# Mutants of a nanobody designed against a Fructobacillus WGR domain-containing protein

Target, the WGR domain-containing protein from Fructobacillus: MANEADIRAIVQTIEPLFKKLHNTLYEIILVDIEKKQTINVFFEWGRIGHATISRQVKAVSYRSEQEKASFLKALKAKTPLPISWQ

Starting nanobody binder, numbered sequentially along the chain: QVQLVESGGGLVQPGGSLRLSCAASGSISSFYTTGWYRQAPGEQRESVASMTGDGDIKYADSVKGRFTISRDNAKNTVALQMNSLKPEDTAVYYCHAMLESGDFYFRYWGQGTQVTVSS

The two are predicted to dock like this:
């Protein structure tokens, strides 16, 4: 499945960025660009009470709502990080 | 550094209209996404309307057909026109933006503006 390679790439790209610093929140942010049928995936971090910083770690194409739902389920299974849509 | 300032909230009767405005200050070259969230007491913050820099727009199902997001690039502002307001729309409304700077993206929130829909 295309999702497995994408998930691996996301996790591998996040690993060196996930420094696990004190008083720092970490999250995955998904931005769905429907016109392009693409989910842009961001790794976000920020100190509590401050603006957050993120970096795009992957762009994932989908052909259907079912593929988008499958991607989300697979990503949730491979990371303990909170995931939210923007 | 960027600051977002909301205006336009207030008290309105059911069926009424309000227009929220969000002015961005600081150095902005472009936004990746921007939009409006709301939070009612005891509830989680929810996305109401959002727009990408290239114009992809999304609305929460509960506001479709009643709310319209728009932007004025010359004034560096984003607006939310809210028509046919219902008591269920009562919440604090937050302006939100995700801005690209180099290889990084920064998310900013306004402090919020209260919208109350009541007889």
């Amino acid at each position: 499945m295309a999702n497995e390679a994408d998930i691996r790439a996301i996790v591998q790209t996040i690993e060196p960025l996930f420094k696990k610093l004190h008083n720092t929140l970490y999250e995955i942010i998904l931005v769905d660009i429907e016109k392009k049928q693409t989910i842009n995936v961001f790794f976000e971090w920020g100190r509590i009470g401050h603006a957050t910083i993120s970096r795009q770690v992957k762009a994932v194409s989908y052909r259907s709502e079912q593929e988008k739902a499958s991607f989300l389920k697979a990503l949730k299974a491979k990371t303990p990080l909170p995931i939210s849509w923007q | 550094q960027v600051q977002l300032v909301e205006s336009g909230g207030g008290l309105v009767q059911p069926g009424g209209s309000l227009r929220l405005s969000c002015a961005a200050s600081g150095s902005i070259s472009s936004f990746y996404t921007t939009g409006w969230y709301r939070q009612a007491p005891g509830e989680q913050r929810e996305s109401v309307a959002s727009m990408t820099g290239d114009g992809d727009i999304k609305y929460a199902d509960s506001v479709k057909g009643r709310f319209t997001i728009s932007r004025d690039n010359a004034k560096n502002t984003v607006a939310l026109q809210m028509n046919s307001l219902k008591p269920e729309d009562t919440a604090v409304y937050y302006c939100h933006a995700m801005l690209e700077s180099g290889d990084f993206y920064f998310r900013y929130w306004g402090q919020g503006t209260q919208v109350t829909v009541s007889s």

All structures and changes in binding reported here were predicted, not measured.

## 1. Y32→S and Y105→T

When Y32→S and Y105→T were introduced into the starting design, predicted binding declined. In CDR1, Y32 had rested against target V31 and F42 and hydrogen-bonded to N40. In CDR3, Y105 had also met F42, while its backbone bonded to target S54. The mutant could not be placed reliably, perhaps because small polar residues could not cover F42 as the rings had.

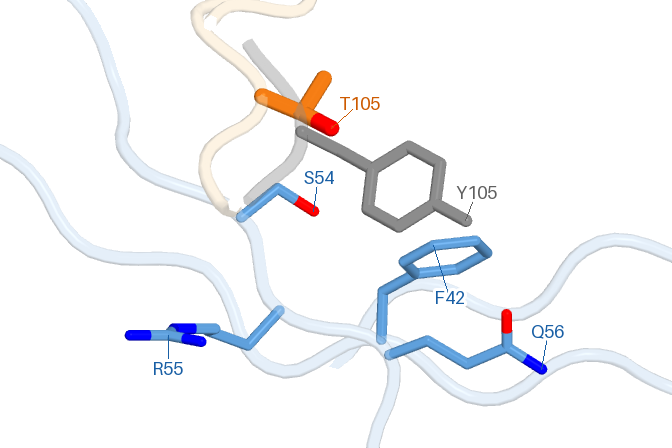
Y105→T near target F42 and S54, with the old side chain gray, the new one orange and target residues blue. Dashes in these pictures mark polar contacts in a single prediction; the text counts only contacts that most of the models share.

## 2. F104→Y and Y105→F

Comparing F104→Y plus Y105→F with the running best, the predicted advantage went to the mutant. Y104 preserved the CDR3 contacts with target W45, I53 and R55. F105 kept F42 and the backbone pairing with S54, although a further hydrogen bond to S54 disappeared, as did that between binder T33 and target Q86. The contacts did not explain the gain. Both mutations were carried forward.

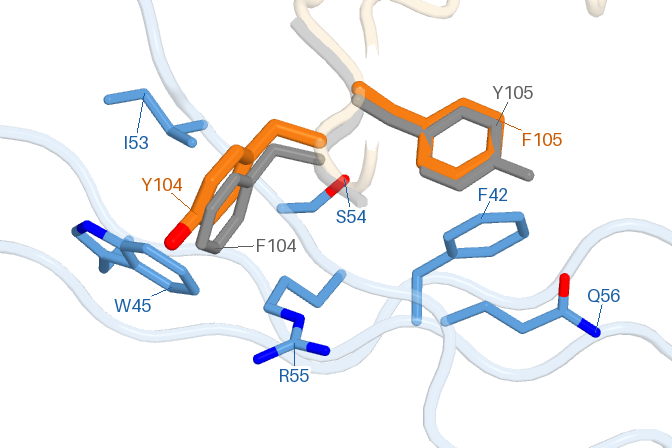
F104→Y and Y105→F with target F42, W45, I53, S54 and R55.

## 3. D56→S and F105→V

The mutant carrying D56→S and F105→V was a large predicted regression from the running best. In CDR2, D56 had lain against target I33 and K35 and hydrogen-bonded to the backbone of E34, while F105 had covered F42. No dependable binding mode emerged. Removing either the charge beside a lysine or the ring beside F42 could have been responsible.

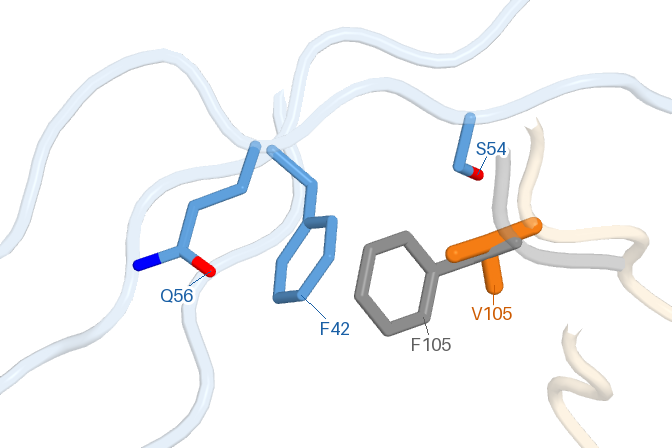
F105→V near target F42, S54 and Q56.

## 4. H96→Y and F105→N

The computed outcome of H96→Y with F105→N was a loss in target engagement. H96, in CDR3, had touched and hydrogen-bonded to the target's terminal Q86. The mutant's placement was uncertain, so its contacts could not be read. Tyrosine may have been too bulky near Q86, or asparagine too polar for target F42.

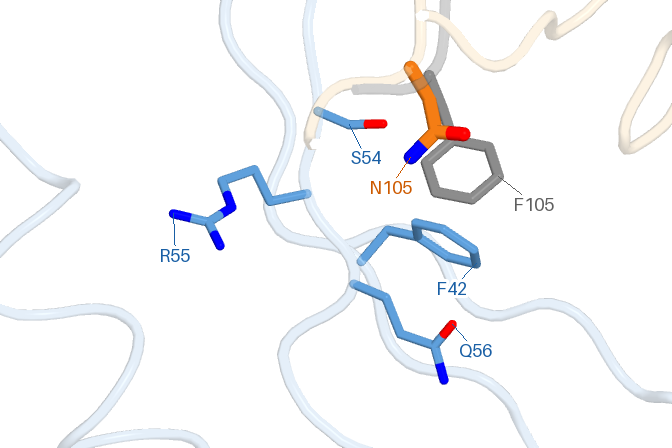
F105→N near target F42, S54 and R55.

## 5. Y32→H and R107→K

The binder was given Y32→H and R107→K, and predicted binding declined sharply. Y32 had contacted target V31, N40 and F42, and R107 in CDR3 had formed a salt bridge with target E44. The modelled complex was unreliable. Although both mutations were conservative, histidine offers less nonpolar surface than tyrosine, and lysine lacks arginine's broad hydrogen-bonding group; either difference may have mattered.

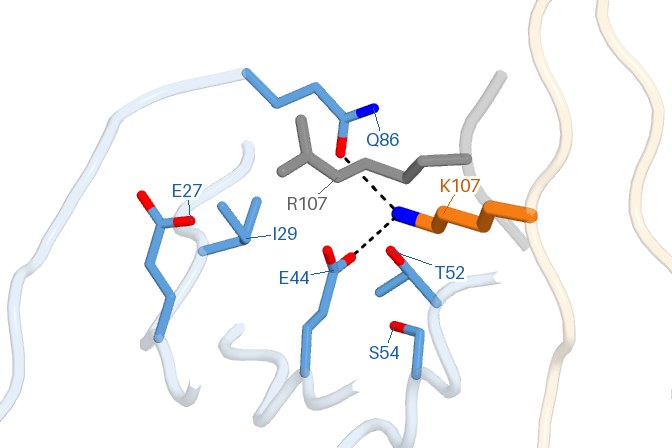
R107→K near target E27, E44, T52 and Q86.

## 6. D56→V and Y104→T

For D56→V with Y104→T, the predicted verdict was a large loss. Valine could not reproduce the polar interaction of D56 with the target's E34 backbone, and threonine was probably too short to span target W45, I53 and R55 as Y104 had. Both explanations remained conjectures, because the mutant found no convincing position on the target.

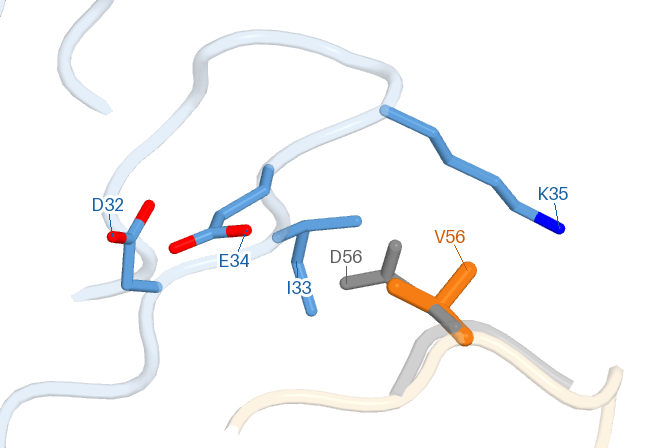
D56→V, laid onto the earlier design's pose, beside target D32, I33, E34 and K35.

## 7. E100→P

When E100→P was introduced into the running best, predicted binding improved greatly. Neither residue at this CDR3 position made lasting contact with the target. Elsewhere, binder T33 and S47 gained contact with target Q86, binder Y37 and H96 lost their hydrogen bonds to it, and K58 lost its close contact with target E34. Proline restricts the backbone and may have held the loop in a favorable shape, although removal of the negative charge could also have helped. The mutation was retained.

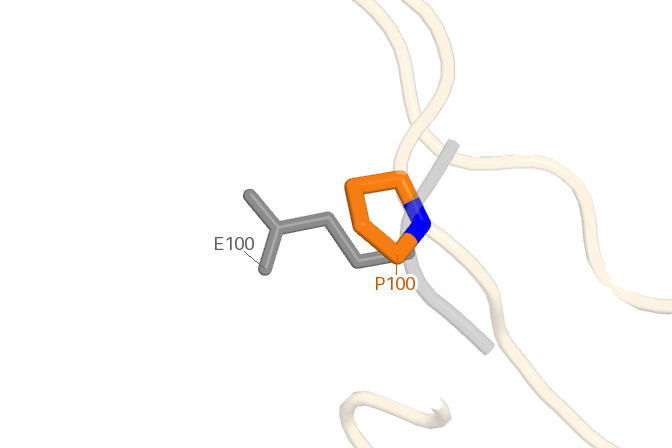
E100→P, with no target residue close enough to be drawn.

## 8. D54→E and F106→V

Between the running best and the mutant with D54→E and F106→V, predicted binding favored the mutant. In CDR2, D54 had only grazed target K35, whereas the longer E54 formed a salt bridge with K36. Binder D56 also gained a salt bridge with K35, and K58 settled against target E34 again. In CDR3, V106 merely brushed target A51, T52 and I53, where F106 had leaned on I53. Better charge pairing was a plausible cause, though neither mutation was tested alone. Both were carried forward.

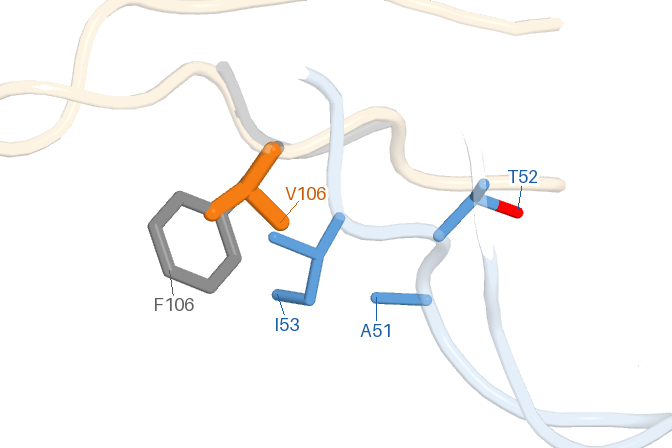
F106→V beside target A51, T52 and I53.

## 9. Y104→V and V106→E

Combining Y104→V and V106→E gave a severe predicted regression from the running best. V104 still reached target I53 but no longer W45 or R55, suggesting that this patch needed a broad ring. E106, like the valine before it, made only glancing contact, and it brought a charge near the nonpolar I53. Binder W109 also lost its hydrogen bond to target T52.

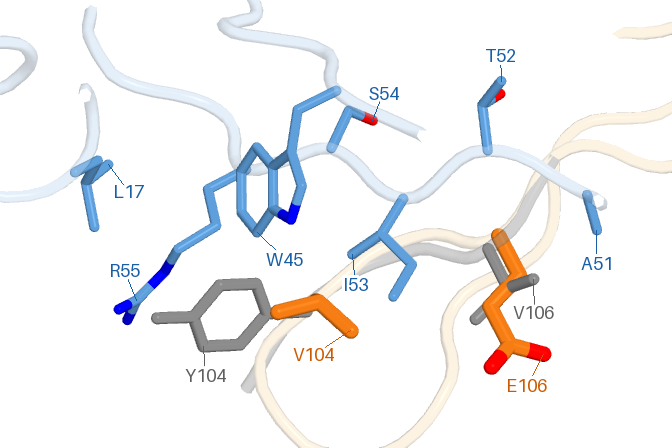
Y104→V and V106→E with target W45, T52, I53 and R55.

## 10. M98→Y

The modelled outcome of M98→Y was a large loss in target engagement. M98, in CDR3, had lain against target F42. Y98 kept that contact and also touched and hydrogen-bonded to target S54, while binder S50 parted from target Q86. The added contacts did not account for the result; a rigid ring may have fitted this space less well than flexible methionine.

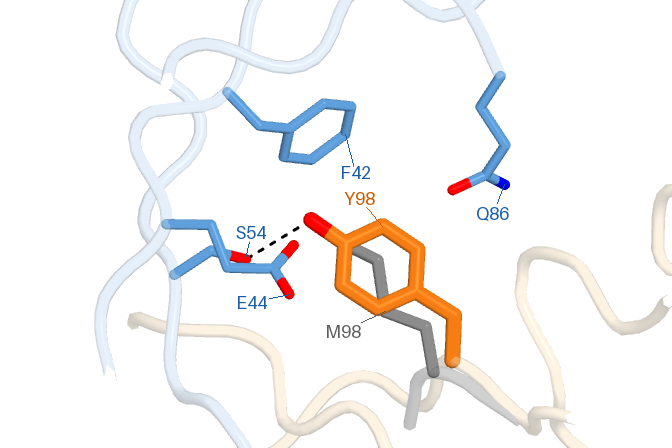
M98→Y among target F42, E44, S54 and Q86.

## 11. S50→R and F105→I

S50→R and F105→I were applied together, and computed binding fell steeply. In CDR2, R50 kept the serine's contact with target Q86 and added hydrogen bonds to the backbone at target D32 and Q86. I105 retained F42 and the backbone pairing with S54, but binder D56 lost its salt bridge with target K35. Arginine may have disturbed CDR2, or isoleucine may have substituted poorly for a ring, but the contacts did not settle the question.

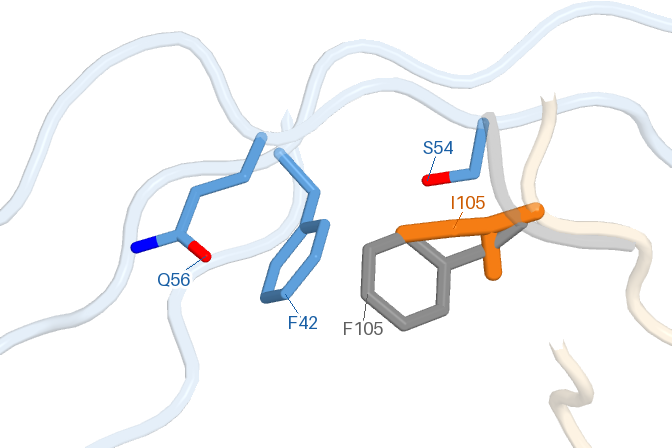
F105→I near target F42, S54 and Q56.

## 12. Y104→F and F105→Y

The predicted verdict on Y104→F with F105→Y was neutral. This mutant restored the original CDR3 rings, and F104 still met target W45, I53 and R55, while Y105 met F42 and paired with the S54 backbone. The placement of the hydroxyl thus seemed to matter little in this background, despite the gain with mutant 2. The running best was kept.

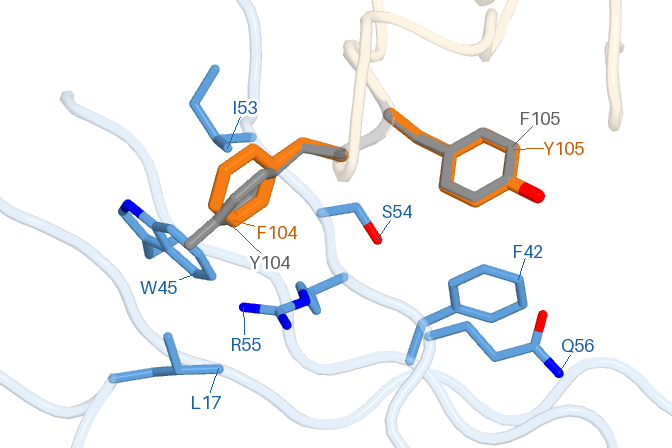
Y104→F and F105→Y with target F42, W45, I53, S54 and R55.

## 13. D103→S and F105→W

When D103→S and F105→W were introduced, predicted binding held about steady. In CDR3, D103 had only skimmed target R55, and S103 made no persistent contact. W105 kept the backbone pairing with target S54 but not the contact with F42. The CDR2 salt bridges to target K35 and K36 were lost, perhaps offset by new hydrogen bonds from binder Y37 to target E27 and Q86. Neither mutation was adopted.

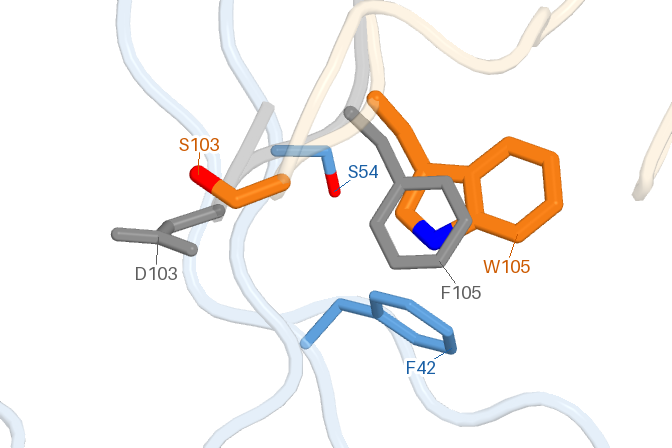
D103→S and F105→W with target F42 and S54.

## 14. Y32→S and F105→V

Setting Y32→S plus F105→V against the running best gave the running best a wide predicted advantage. S32 reached neither target N40 nor F42, and V105 kept only the backbone pairing with target S54. Binder T33 and S50 also lost contact with target Q86. The withdrawal of both rings from F42 offered a likely explanation, consistent with mutant 1.

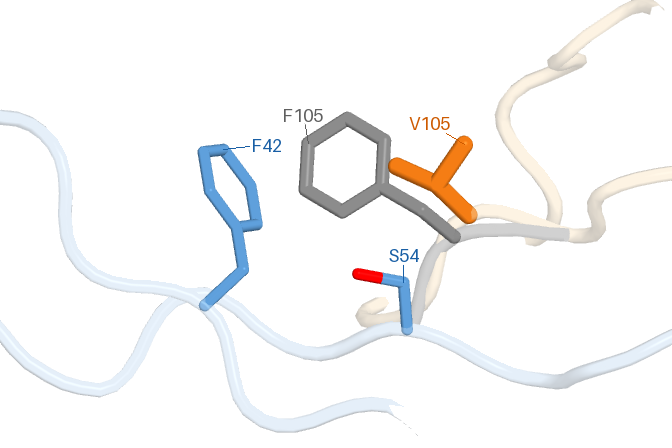
F105→V beside target F42 and S54.

## 15. Y108→R

Y108→R alone was a predicted regression from the running best. Y108, in CDR3, had rested on target A51, which R108 scarcely reached. Binder R107 lost its hydrogen bond to target Q86, and D56 its salt bridge with target K35. A flat ring probably suited the alanine's methyl group better than a flexible, charged side chain did.

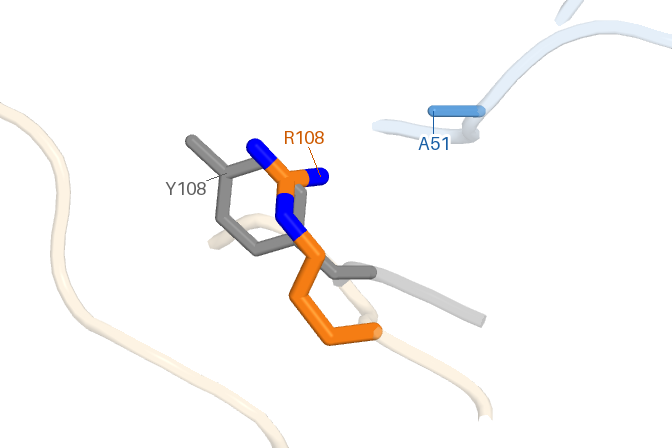
Y108→R beside target A51.

## 16. Y32→L and T33→S

For engagement of the target, the predicted outcome of Y32→L with T33→S was a loss. L32 maintained contact with target F42 but could not hydrogen-bond to N40. S33 kept its hydrogen bond to target Q86 but, lacking threonine's methyl group, no longer nestled against it. The salt bridges to target K35 and K36 also disappeared. Each CDR1 replacement appeared to do only part of its predecessor's job.

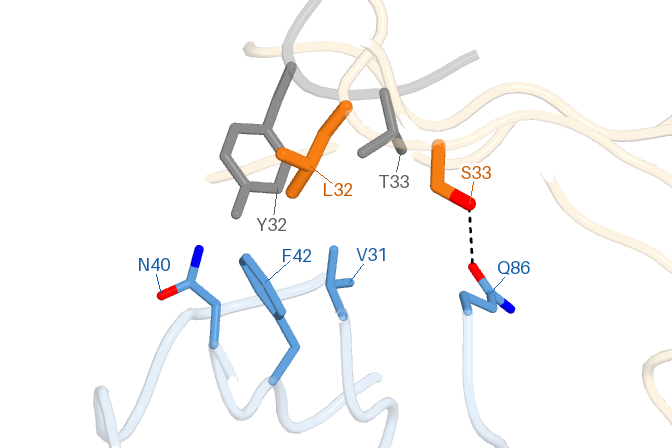
Y32→L and T33→S with target V31, N40, F42 and Q86.

## 17. K58→I and R107→L

The binder received K58→I and R107→L, and predicted binding dropped markedly. K58, in CDR2, had formed salt bridges with target D32 and E34, despite the like charge of target K68 nearby. R107 had bridged to target E44, hydrogen-bonded to Q86 and paired with the T52 backbone. No trustworthy complex was obtained, plausibly because nonpolar replacements left these acidic target residues without partners.

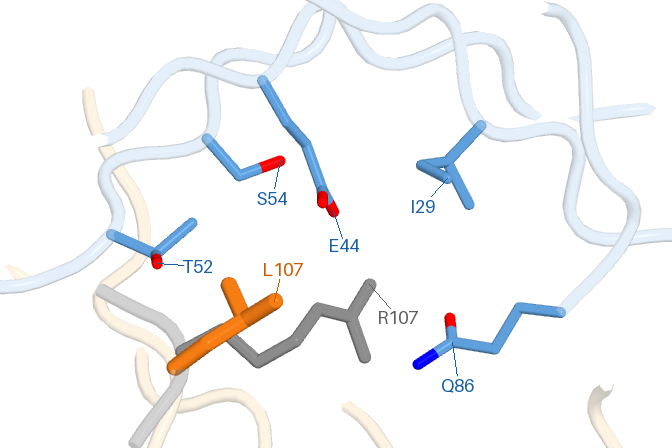
R107→L near target I29, E44, T52 and Q86.

## Final design

The best design overall was mutant 8, which carried D54→E, E100→P, F104→Y, Y105→F and F106→V. It was predicted to bind far better than the starting design, with a confidently modelled interface.

Final sequence: QVQLVESGGGLVQPGGSLRLSCAASGSISSFYTTGWYRQAPGEQRESVASMTGEGDIKYADSVKGRFTISRDNAKNTVALQMNSLKPEDTAVYYCHAMLPSGDYFVRYWGQGTQVTVSS

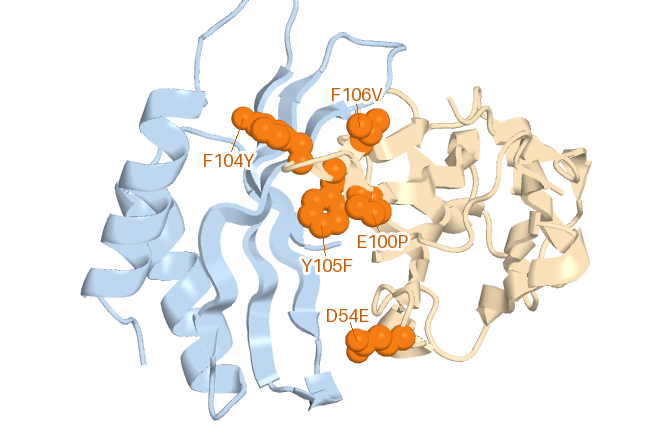
The whole final complex, with the target pale blue, the binder pale orange and side chains that differ from the start shown as orange spheres.

## What the predictions favored

The predictions favored aromatic side chains against the target's strands: tyrosine at binder position 32 for target F42 and N40, tyrosine or phenylalanine at 104 for W45, I53 and R55, and a ring at 105 beside F42 and S54. Every mutant with a non-aromatic residue at these positions fared worse, though each carried a second mutation. Single mutants favored methionine over tyrosine at 98, against F42, and tyrosine over arginine at 108, against A51.

Complementary charges accompanied this core. Binder E54 and D56 paired with target K36 and K35, K58 with D32 and E34, R107 with E44, and framework R45 with E27. Binder T33, Y37, S47 and S50 surrounded target Q86, and CDR3 paired with the backbone of target T52 and S54. Away from the contacts, proline was strongly favored over glutamate at binder position 100.

On this evidence, the changes to avoid were stripping rings from around target F42 and W45, replacing binder D56, K58 or R107, and adding bulk at 98 and possibly 50, where extra hydrogen bonds brought no predicted gain.